# A nanobody against a putative pterin-4-alpha-carbinolamine dehydratase

A tyrosine on one of the target's helices marked the site, offering a broad aromatic surface among charged neighbours. The target was a putative pterin-4-alpha-carbinolamine dehydratase from unclassified Elusimicrobiota, possibly one domain of it, and the binder was a nanobody (VHH). Binding was never measured, and every structure and outcome described here was computed.

Target sequence: MEALKEEEIQEKLRYLPNWKVENNTLVRMQTFPNYLDALEFVYKVGHAAETADHHPDIFMNYKRVTVKYWTHRANGITELDFKMAGIVEKLVTENYHERDAKN

Starting nanobody sequence: QVQLVESGGGSVQAGGSLRLSCAASGSIHKIFIMGWFRQAPGKEREGVAALRRMTGRTYYADSVKGRFTVSLDNAKNTVYLQMNSLKPEDTALYYCAARETLKGDFSDLERYKYWGQGTQVTVSA

Structure prediction before any mutation:
């Protein structure tokens, strides 16, 4: 498992428009309509991470959740980090959508 | 991976009460909505009530609002349906169901991945 080069990272990011790179780390932010929805999202992310045995940093600031992925032993972003970002993105789009929040 | 076991069905007179139980076991961390459906003879299976496990939010079909209450005992991973003021029209086979996804109406049958075997409720006039 090797760290991806910047060109590879930028190409893969084209398919993950809600993700960005900060300090050699994949980062995604999501704001939720209320605190318990945010906590429920953290729970779903945590279990997905446990299943994959590859864990993110998760920051919860009231209704805002930031998920960060990088691979410590590779000292950078790897294919596995992008796989996890895809899984997290599916969790958001399949369960938490800005337009569905008003229902 | 997830097993649902219903209990509490039976026969009552109109105006009576019953409480259904549904115990969940297995990979319960995958369950985010638990709900109740019913099917009367010759009719399509319809949503009755549901509960969003992590937030406590509840959903009810209009035909049962004010008469039925769905609740959850997290310690036992058991969802209940308290049915009061029962009518003959409530006669049906009642199913417990659970789903992993939150999007869509609580009554969308196709979104429920796990189903119990059903328990009969019969309400006589």
């Amino acid at each position: 498992m090797e760290a991806l080069k910047e060109e590879e990272i930028q190409e893969k990011l084209r398919y993950l428009p809600n993700w960005k790179v900060e300090n050699n780390t994949l980062v995604r932010m999501q704001t939720f309509p209320n605190y318990l929805d945010a906590l429920e999202f953290v729970y779903k992310v945590g279990h997905a991470a446990e299943t994959a045995d590859h864990h993110p940093d998760i920051f919860m600031n009231y209704k805002r959740v930031t998920v960060k992925y990088w691979t410590h032993r590779a000292n950078g972003i790897t294919e596995l980090d992008f796989k996890m970002a895809g899984i997290v993105e599916k969790l958001v789009t399949e369960n938490y959508h800005e337009r569905d929040a008003k229902n | 991976q997830v097993q649902l076991v219903e209990s509490g069905g039976g026969s009552v007179q109109a105006g009576g009460s019953l409480r259904l139980s549904c115990a969940a076991s297995g990979s319960i961390h995958k369950i985010f909505i638990m709900g109740w459906f019913r099917q009367a003879p010759g009719k399509e299976r319809e949503g009755v009530a549901a509960l969003r496990r992590m937030t406590g939010r509840t959903y009810y079909a209009d035909s049962v609002k004010g008469r039925f209450t769905v609740s959850l005992d997290n310690a036992k991973n058991t969802v209940y349906l308290q049915m009061n003021s029962l009518k003959p029209e409530d006669t049906a086979l009642y199913y417990c169901a659970a789903r992993e996804t939150l999007k869509g109406d609580f009554s969308d049958l196709e979104r429920y991945k796990y189903w119990g075997q059903g328990t009969q409720v019969t309400v006589s006039a």

Residues were numbered sequentially along each chain, not by an antibody scheme. In the starting model, the binder's CDR1 and CDR2 loops met the target helix bearing Leu36, Asp37, Glu40, Tyr43, Lys44 and His47, while CDR3 also reached the target's Glu94, Asn95 and Tyr96. All edits were to the binder, each made on the best design so far, called the current lead.

## CDR1 and the helix face

In trial 1, Phe32Arg was predicted to be severely damaging. The binder's Phe32, in CDR1, had rested against the target's Glu40, Tyr43 and Lys44, whereas the arginine variant could not be placed reliably. Arginine might have paired with Glu40, but it probably brought unwelcome charge near Lys44 and lacked the ring's broad nonpolar face.

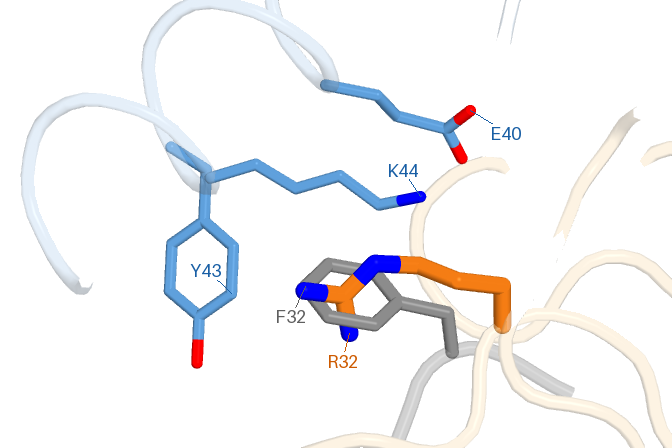
Phe32Arg, with the old side chain in gray, the new one in orange and target residues Glu40, Tyr43 and Lys44 in blue. The close-ups each come from a single predicted structure, whose polar contacts are dashed; only those that persist from model to model count as bonds in the text.

Trial 2, Phe32Glu, also ranked far worse than the current lead, and it gave no dependable model of the complex. A carboxylate could attract the target's Lys44 but repel its Glu40. With both charges faring poorly, this position seemed to use the hydrocarbon stems of those residues more than their charged tips.

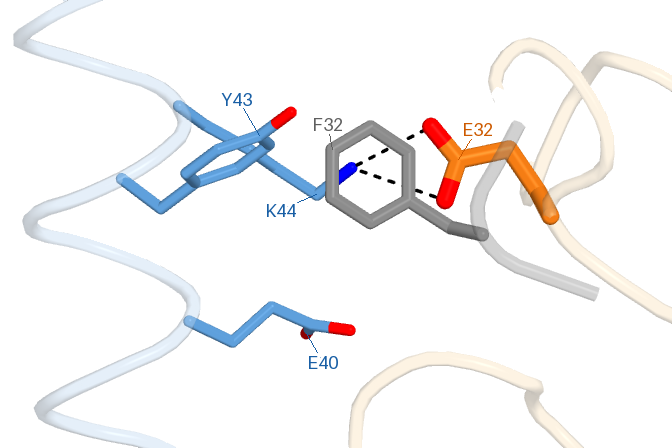
Phe32Glu beside target residues Glu40, Tyr43 and Lys44.

Phe32Trp + Arg52Tyr + Thr55Met, in trial 3, was a much poorer predicted binder. Besides enlarging the CDR1 ring, it removed the salt bridges from Arg52 in CDR2 to the target's Asp37 and Glu40, and lengthened residue 55, which had touched the target's Leu36. No trustworthy binding mode emerged, and the effects could not be separated. The starting design remained the current lead.

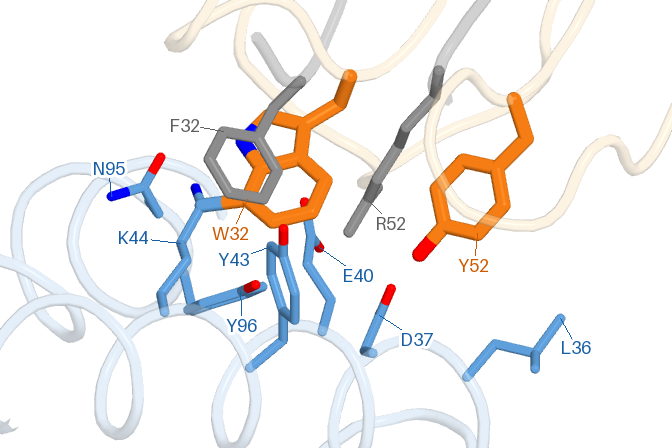
Phe32Trp and Arg52Tyr with target residues including Asp37, Glu40, Tyr43 and Lys44.

## The CDR3 edge and the CDR2 contacts

In trial 4, Thr101Val was predicted to be advantageous and became the current lead. Threonine and valine alike only grazed the target's Glu94 and Asn95. The gains appeared further along CDR3, where the binder's Lys103 acquired a hydrogen bond to the backbone of the target's Thr93 and settled against Asn95. Exchanging a hydroxyl for a methyl group may therefore have helped indirectly, by adjusting the loop.

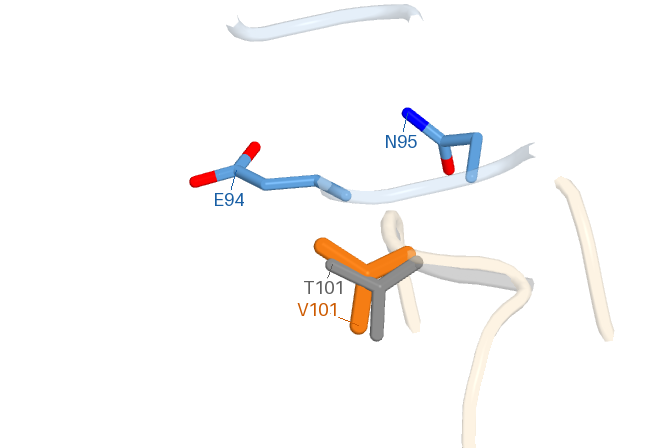
Thr101Val near target residues Glu94 and Asn95.

Trial 5 combined Arg52Lys + Arg53Lys + Glu100Gly and ranked far worse. The binder's Arg52 had paired with the target's Asp37 and Glu40, Arg53 had brushed Tyr43, and the backbone of Glu100 had hydrogen-bonded to Lys44. The variant found no convincing position on the target. Preserving the positive charges of CDR2 was not enough in this combination, although glycine could also have loosened CDR3.

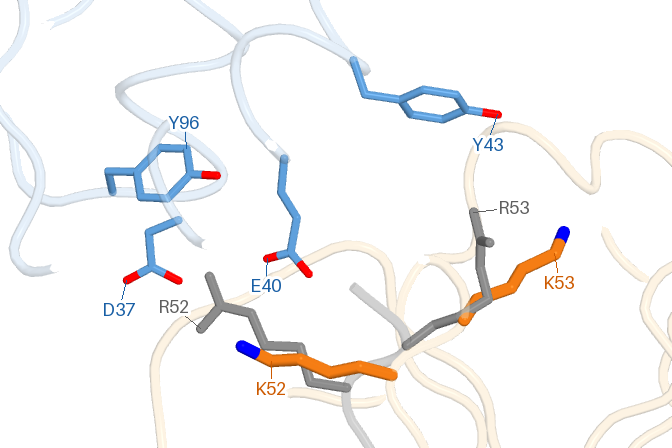
Arg52Lys and Arg53Lys with target residues Asp37, Glu40, Tyr43 and Tyr96.

Met54Leu, in trial 6, was predicted to weaken binding and was not kept. Leucine lay against the target's Glu40 and Tyr43 just as methionine had, but the binder's Lys103 lost its packing with Asn95. The local contacts did not explain the result, although a branched side chain in CDR2 might have seated the nanobody a little differently.

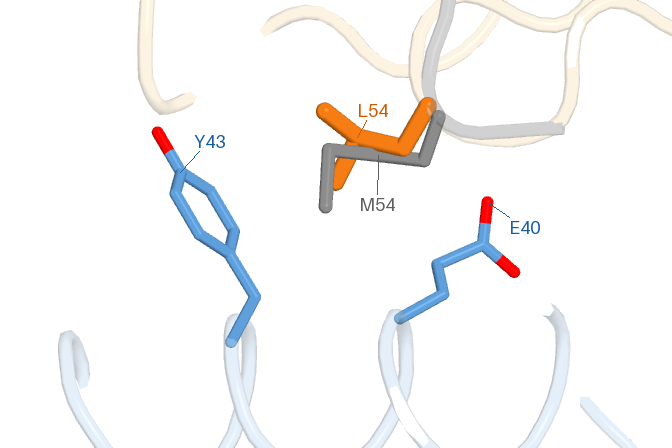
Met54Leu beside target residues Glu40 and Tyr43.

In trial 7, Phe32Trp + Glu100Asp + Lys103Asn ranked worse, leaving the current lead unchanged. The nanobody shifted, and its Trp32 left the target's Tyr43 for Leu91, Asn95 and Tyr96 while keeping Glu40 and Lys44. The target's Lys44 gained a hydrogen bond from the backbone of binder His29 but lost its contacts with binder residues 100 and 102. The new asparagine at 103 hydrogen-bonded to the backbone of the target's Glu94 and still touched Asn95, but gave up Thr93. Tryptophan could thus be accommodated, though its own effect was not isolated.

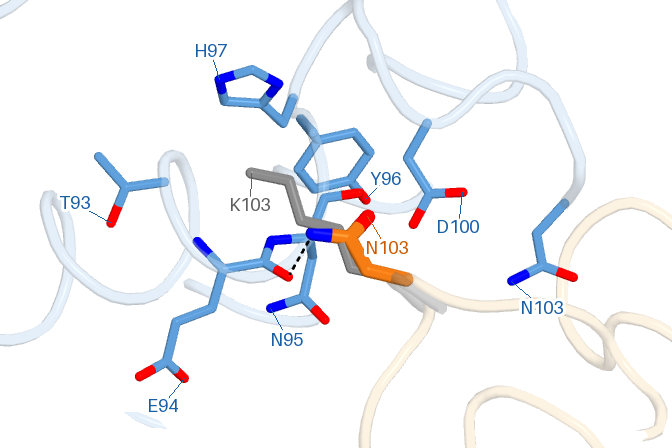
Lys103Asn with target residues including Thr93, Glu94 and Asn95.

## Around the target's Glu40, Tyr43 and Asn95

Trial 8, Phe32Leu, was predicted to weaken binding greatly. The ring's contacts with the target's Glu40, Tyr43 and Lys44 gave way to an uncertain placement of the whole nanobody. Leucine is nonpolar but smaller and not flat, which suggested that hydrophobicity alone did not satisfy this position.

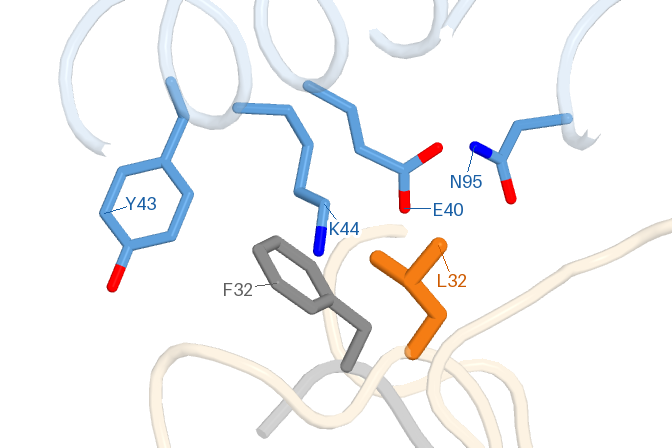
Phe32Leu with target residues Glu40, Tyr43, Lys44 and Asn95.

Phe32Tyr + Arg52Val + Lys103Ile, in trial 9, was a far poorer predicted binder, with no reliable arrangement of the two chains. Valine could not replace the salt bridges to the target's Asp37 and Glu40, and isoleucine had no side-chain donor for the backbone of its Thr93. Given those changes, the trial said little about adding a hydroxyl to the binder's ring at 32.

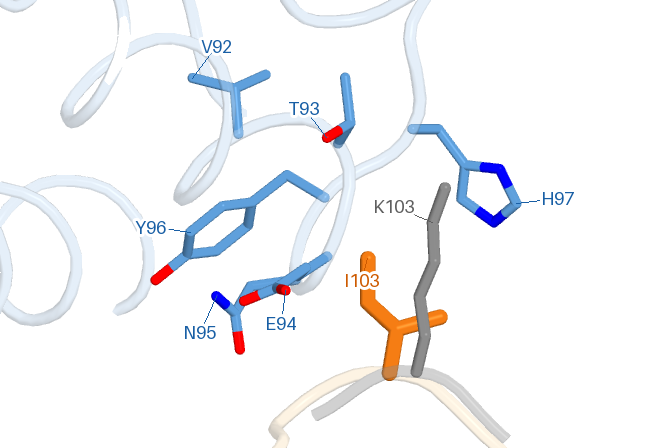
Lys103Ile, laid onto the earlier design's pose, with target residues including Thr93, Glu94 and Asn95.

In trial 10, Arg53Lys was predicted to be tolerated, ranking about level with the current lead without replacing it. The binder's Arg53 had only skimmed the target's Tyr43, and lysine made no persistent contact. Little was apparently at stake at this CDR2 position, making the edit an unlikely main cause of the result in trial 5.

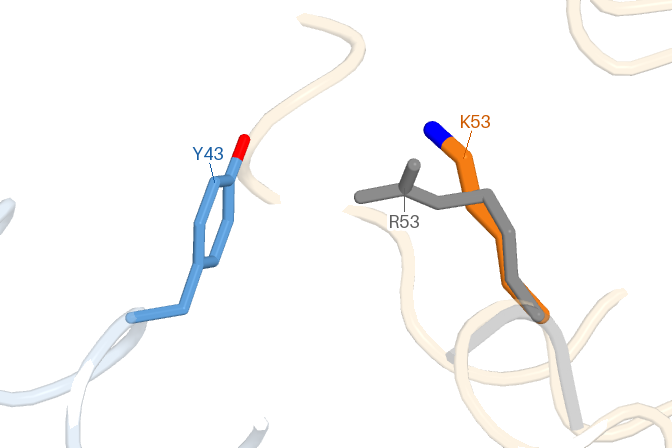
Arg53Lys near target residue Tyr43.

Trial 11, Arg52Leu + Glu100Arg + Val101Ser, ranked far worse and yielded no well-defined complex. Leucine removed the charge that had faced the target's Asp37 and Glu40. Arginine reversed the charge of a CDR3 residue whose backbone had bonded to the target's Lys44, and serine replaced the valine bordering Glu94 and Asn95. Any of these could have contributed.

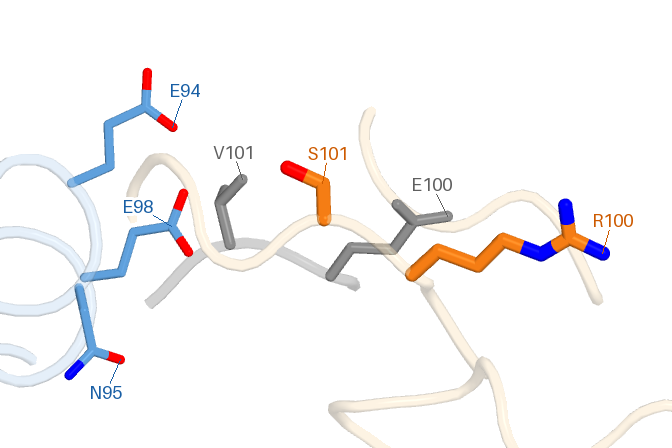
Glu100Arg and Val101Ser with target residues Glu94, Asn95 and Glu98.

Arg52Ala + Glu100Leu + Val101Ser, in trial 12, was likewise predicted to be highly damaging. An uncharged residue at binder position 100, near the target's Lys44, did not restore a credible binding mode. The lost salt bridges to Asp37 and Glu40 were a plausible cause shared with trial 11, but both variants also carried Ser101.

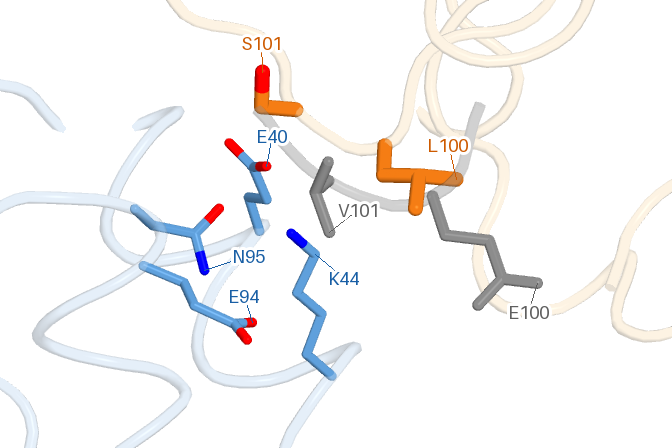
Glu100Leu and Val101Ser with target residues Glu40, Lys44, Glu94 and Asn95.

## Side-chain shape between the target's helices

In trial 13, Phe32Ile gave a poorer predicted binder and was set aside. Isoleucine kept the target's Glu40 and touched Asn95, but missed Tyr43 and Lys44. The binder's Glu100 also lost its backbone bond to Lys44, and its Leu102 came away from Lys44 and Tyr96, suggesting that the ring had helped support CDR3. Why isoleucine suffered less than leucine was unclear.

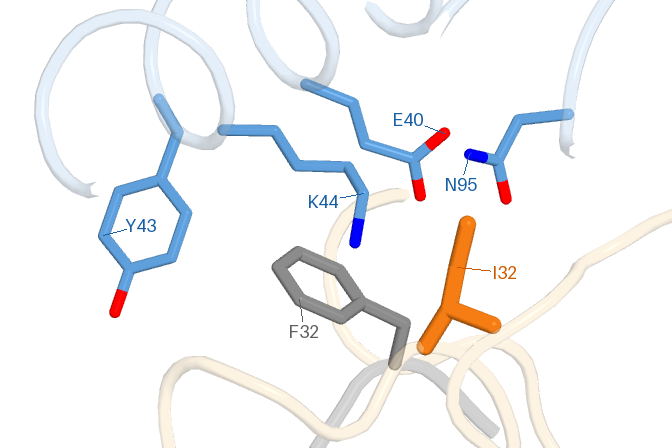
Phe32Ile with target residues Glu40, Tyr43, Lys44 and Asn95.

Trial 14, Arg52Lys alone, was predicted to weaken binding sharply. Where arginine had bridged the target's Asp37 and Glu40, lysine left the nanobody without a dependable placement despite its equal charge. The longer reach and planar, multiple-donor guanidinium group of arginine were probably needed to engage both carboxylates. This edit was sufficient to account for trial 5, and the same reading fitted the other replacements of Arg52.

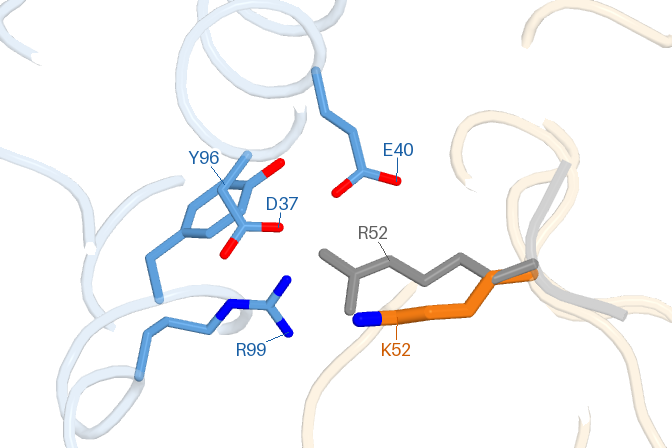
Arg52Lys with target residues Asp37, Glu40, Tyr96 and Arg99.

Phe32Asn, in trial 15, ranked far worse, and its contacts could not be resolved with confidence. A small polar amide presumably covered little of the surface that the ring had shared with the target's Glu40, Tyr43 and Lys44. Removing bulk appeared costly even when no charge was introduced.

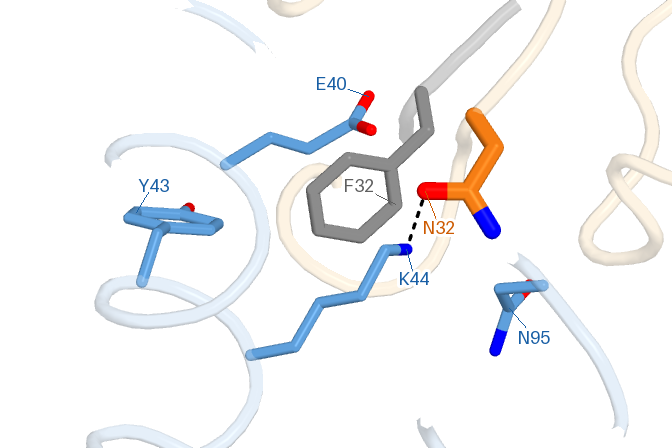
Phe32Asn with target residues Glu40, Tyr43, Lys44 and Asn95.

In trial 16, Arg53Asn + Thr55Ala + Leu102His was predicted to be strongly damaging, again without a reliable complex. The binder's Leu102 had nestled among the target's Glu40, Lys44, Asn95 and Tyr96, with its backbone bonded to Asn95, and a polar imidazole may have suited that space poorly. However, the edits at 55 and 53 also altered the residues facing Leu36 and Tyr43. The Thr101Val design remained the current lead.

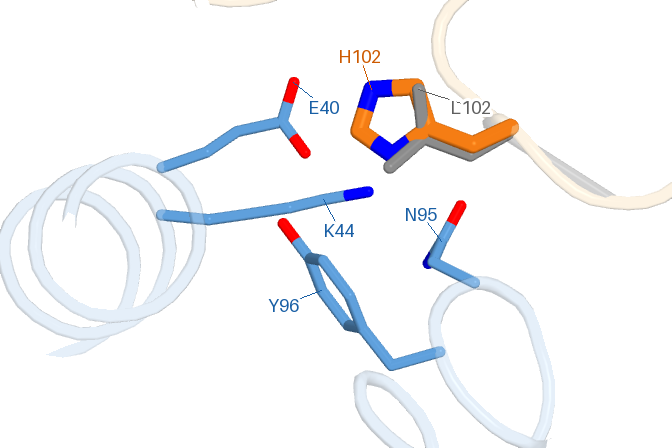
Leu102His with target residues Glu40, Lys44, Asn95 and Tyr96.

## The three loops around Lys44 and Asn95 of the target

Trial 17, Met54Leu + Val101Thr + Phe106Trp, was predicted to strengthen binding and became the current lead. The nanobody shifted so that the backbone of its His29, Lys30 and Ile31 hydrogen-bonded to the target's Lys44, which lost its contacts with binder Glu100 and Leu102. The binder's Phe32 left Tyr43, while Leu54 kept methionine's contacts with Glu40 and Tyr43. The restored Thr101 now hydrogen-bonded to the target's Asn95, which valine's side chain could not do.

Neither phenylalanine nor tryptophan at 106, in CDR3, held a lasting target contact, so any effect there was probably indirect. Leu54 had ranked worse alone, and Thr101 had earlier ranked below valine, so their value seemed to depend on context. No single edit could be credited.

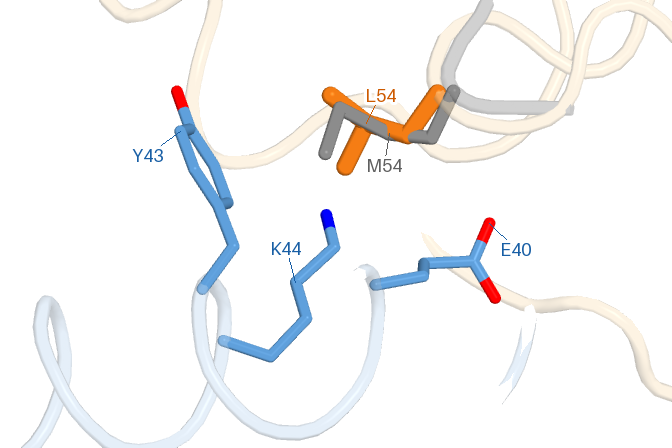
Met54Leu with target residues Glu40, Tyr43 and Lys44.

In trial 18, Ile31Gln + Glu100Asn + Thr101Lys ranked far worse and produced no secure placement. The binder's Ile31 had bonded to the target's Lys44 through its backbone, which glutamine retains, and Glu100 had only brushed Asn95. Lysine removed the hydroxyl at 101 that could bond to Asn95, but changes in loop shape or overall charge could equally have mattered.

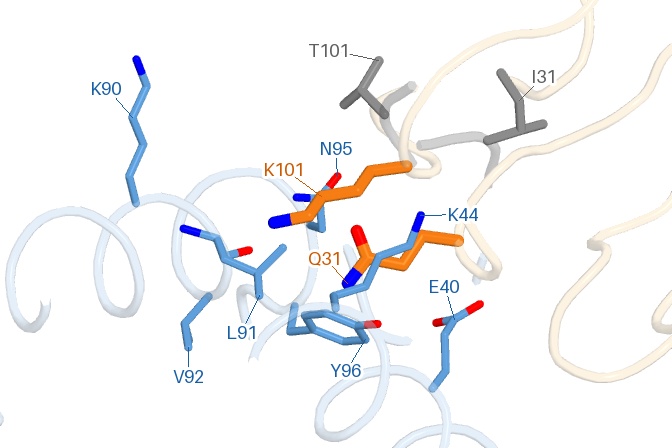
Thr101Lys and Ile31Gln, laid onto the earlier design's pose, with target residues including Lys44, Leu91 and Asn95.

Arg52Lys + Leu54Arg + Tyr59Leu, in trial 19, was a much poorer predicted binder, with no credible model of the complex. It repeated the lysine substitution opposite the target's Asp37 and Glu40, put a charge where leucine had covered Glu40 and Tyr43, and removed a ring that had leaned on the target's Asn103. Trial 14 made Arg52Lys a likely contributor, while the other edits remained unresolved.

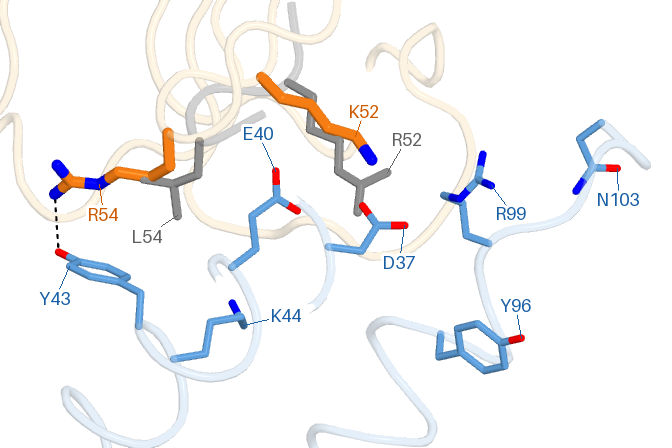
Arg52Lys and Leu54Arg with target residues including Asp37, Glu40, Tyr43 and Lys44.

## What the target favored

The best design was that of trial 17, which ranked far better than the start, with moderate confidence in its predicted interface. Because position 101 had returned to threonine, it differed from the start only by Met54Leu + Phe106Trp.

Final nanobody sequence: QVQLVESGGGSVQAGGSLRLSCAASGSIHKIFIMGWFRQAPGKEREGVAALRRLTGRTYYADSVKGRFTVSLDNAKNTVYLQMNSLKPEDTALYYCAARETLKGDWSDLERYKYWGQGTQVTVSA

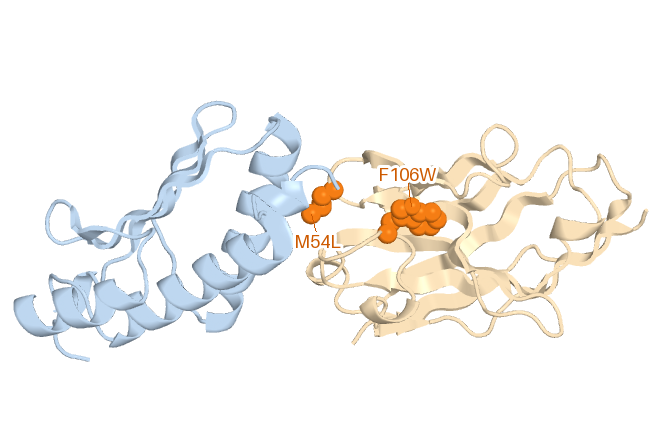
The final complex, with the target in pale blue, the binder in pale orange and side chains that differ from the start as orange spheres.

The predictions most clearly favored two binder residues: arginine at 52, paired with the target's Asp37 and Glu40, and phenylalanine at 32, which finally lay among Glu40, Lys44, Leu91, Asn95 and Tyr96. Around them, the best model offered CDR1 backbone to the target's Lys44 and placed binder His29 against Tyr43 and His47. It used a nonpolar side chain at 54 over Glu40 and Tyr43, and a threonine hydroxyl at 101 for Asn95, although the preferred residue at both positions depended on the other edits.

The binder's Leu102 against Asn95 and Tyr96, Thr55 against Leu36, and Arg57 and Tyr59 against the target's Asn103 also featured, but none was tested alone. Binder position 53 tolerated lysine before the shift; afterwards its arginine hydrogen-bonded to Tyr43, though close to the like charge of Lys44.

The predictions argued against charged, small polar or aliphatic side chains at binder position 32, and against replacing Arg52, even with lysine. They favored keeping that ring and that guanidinium group in place, and judging edits around them in combination.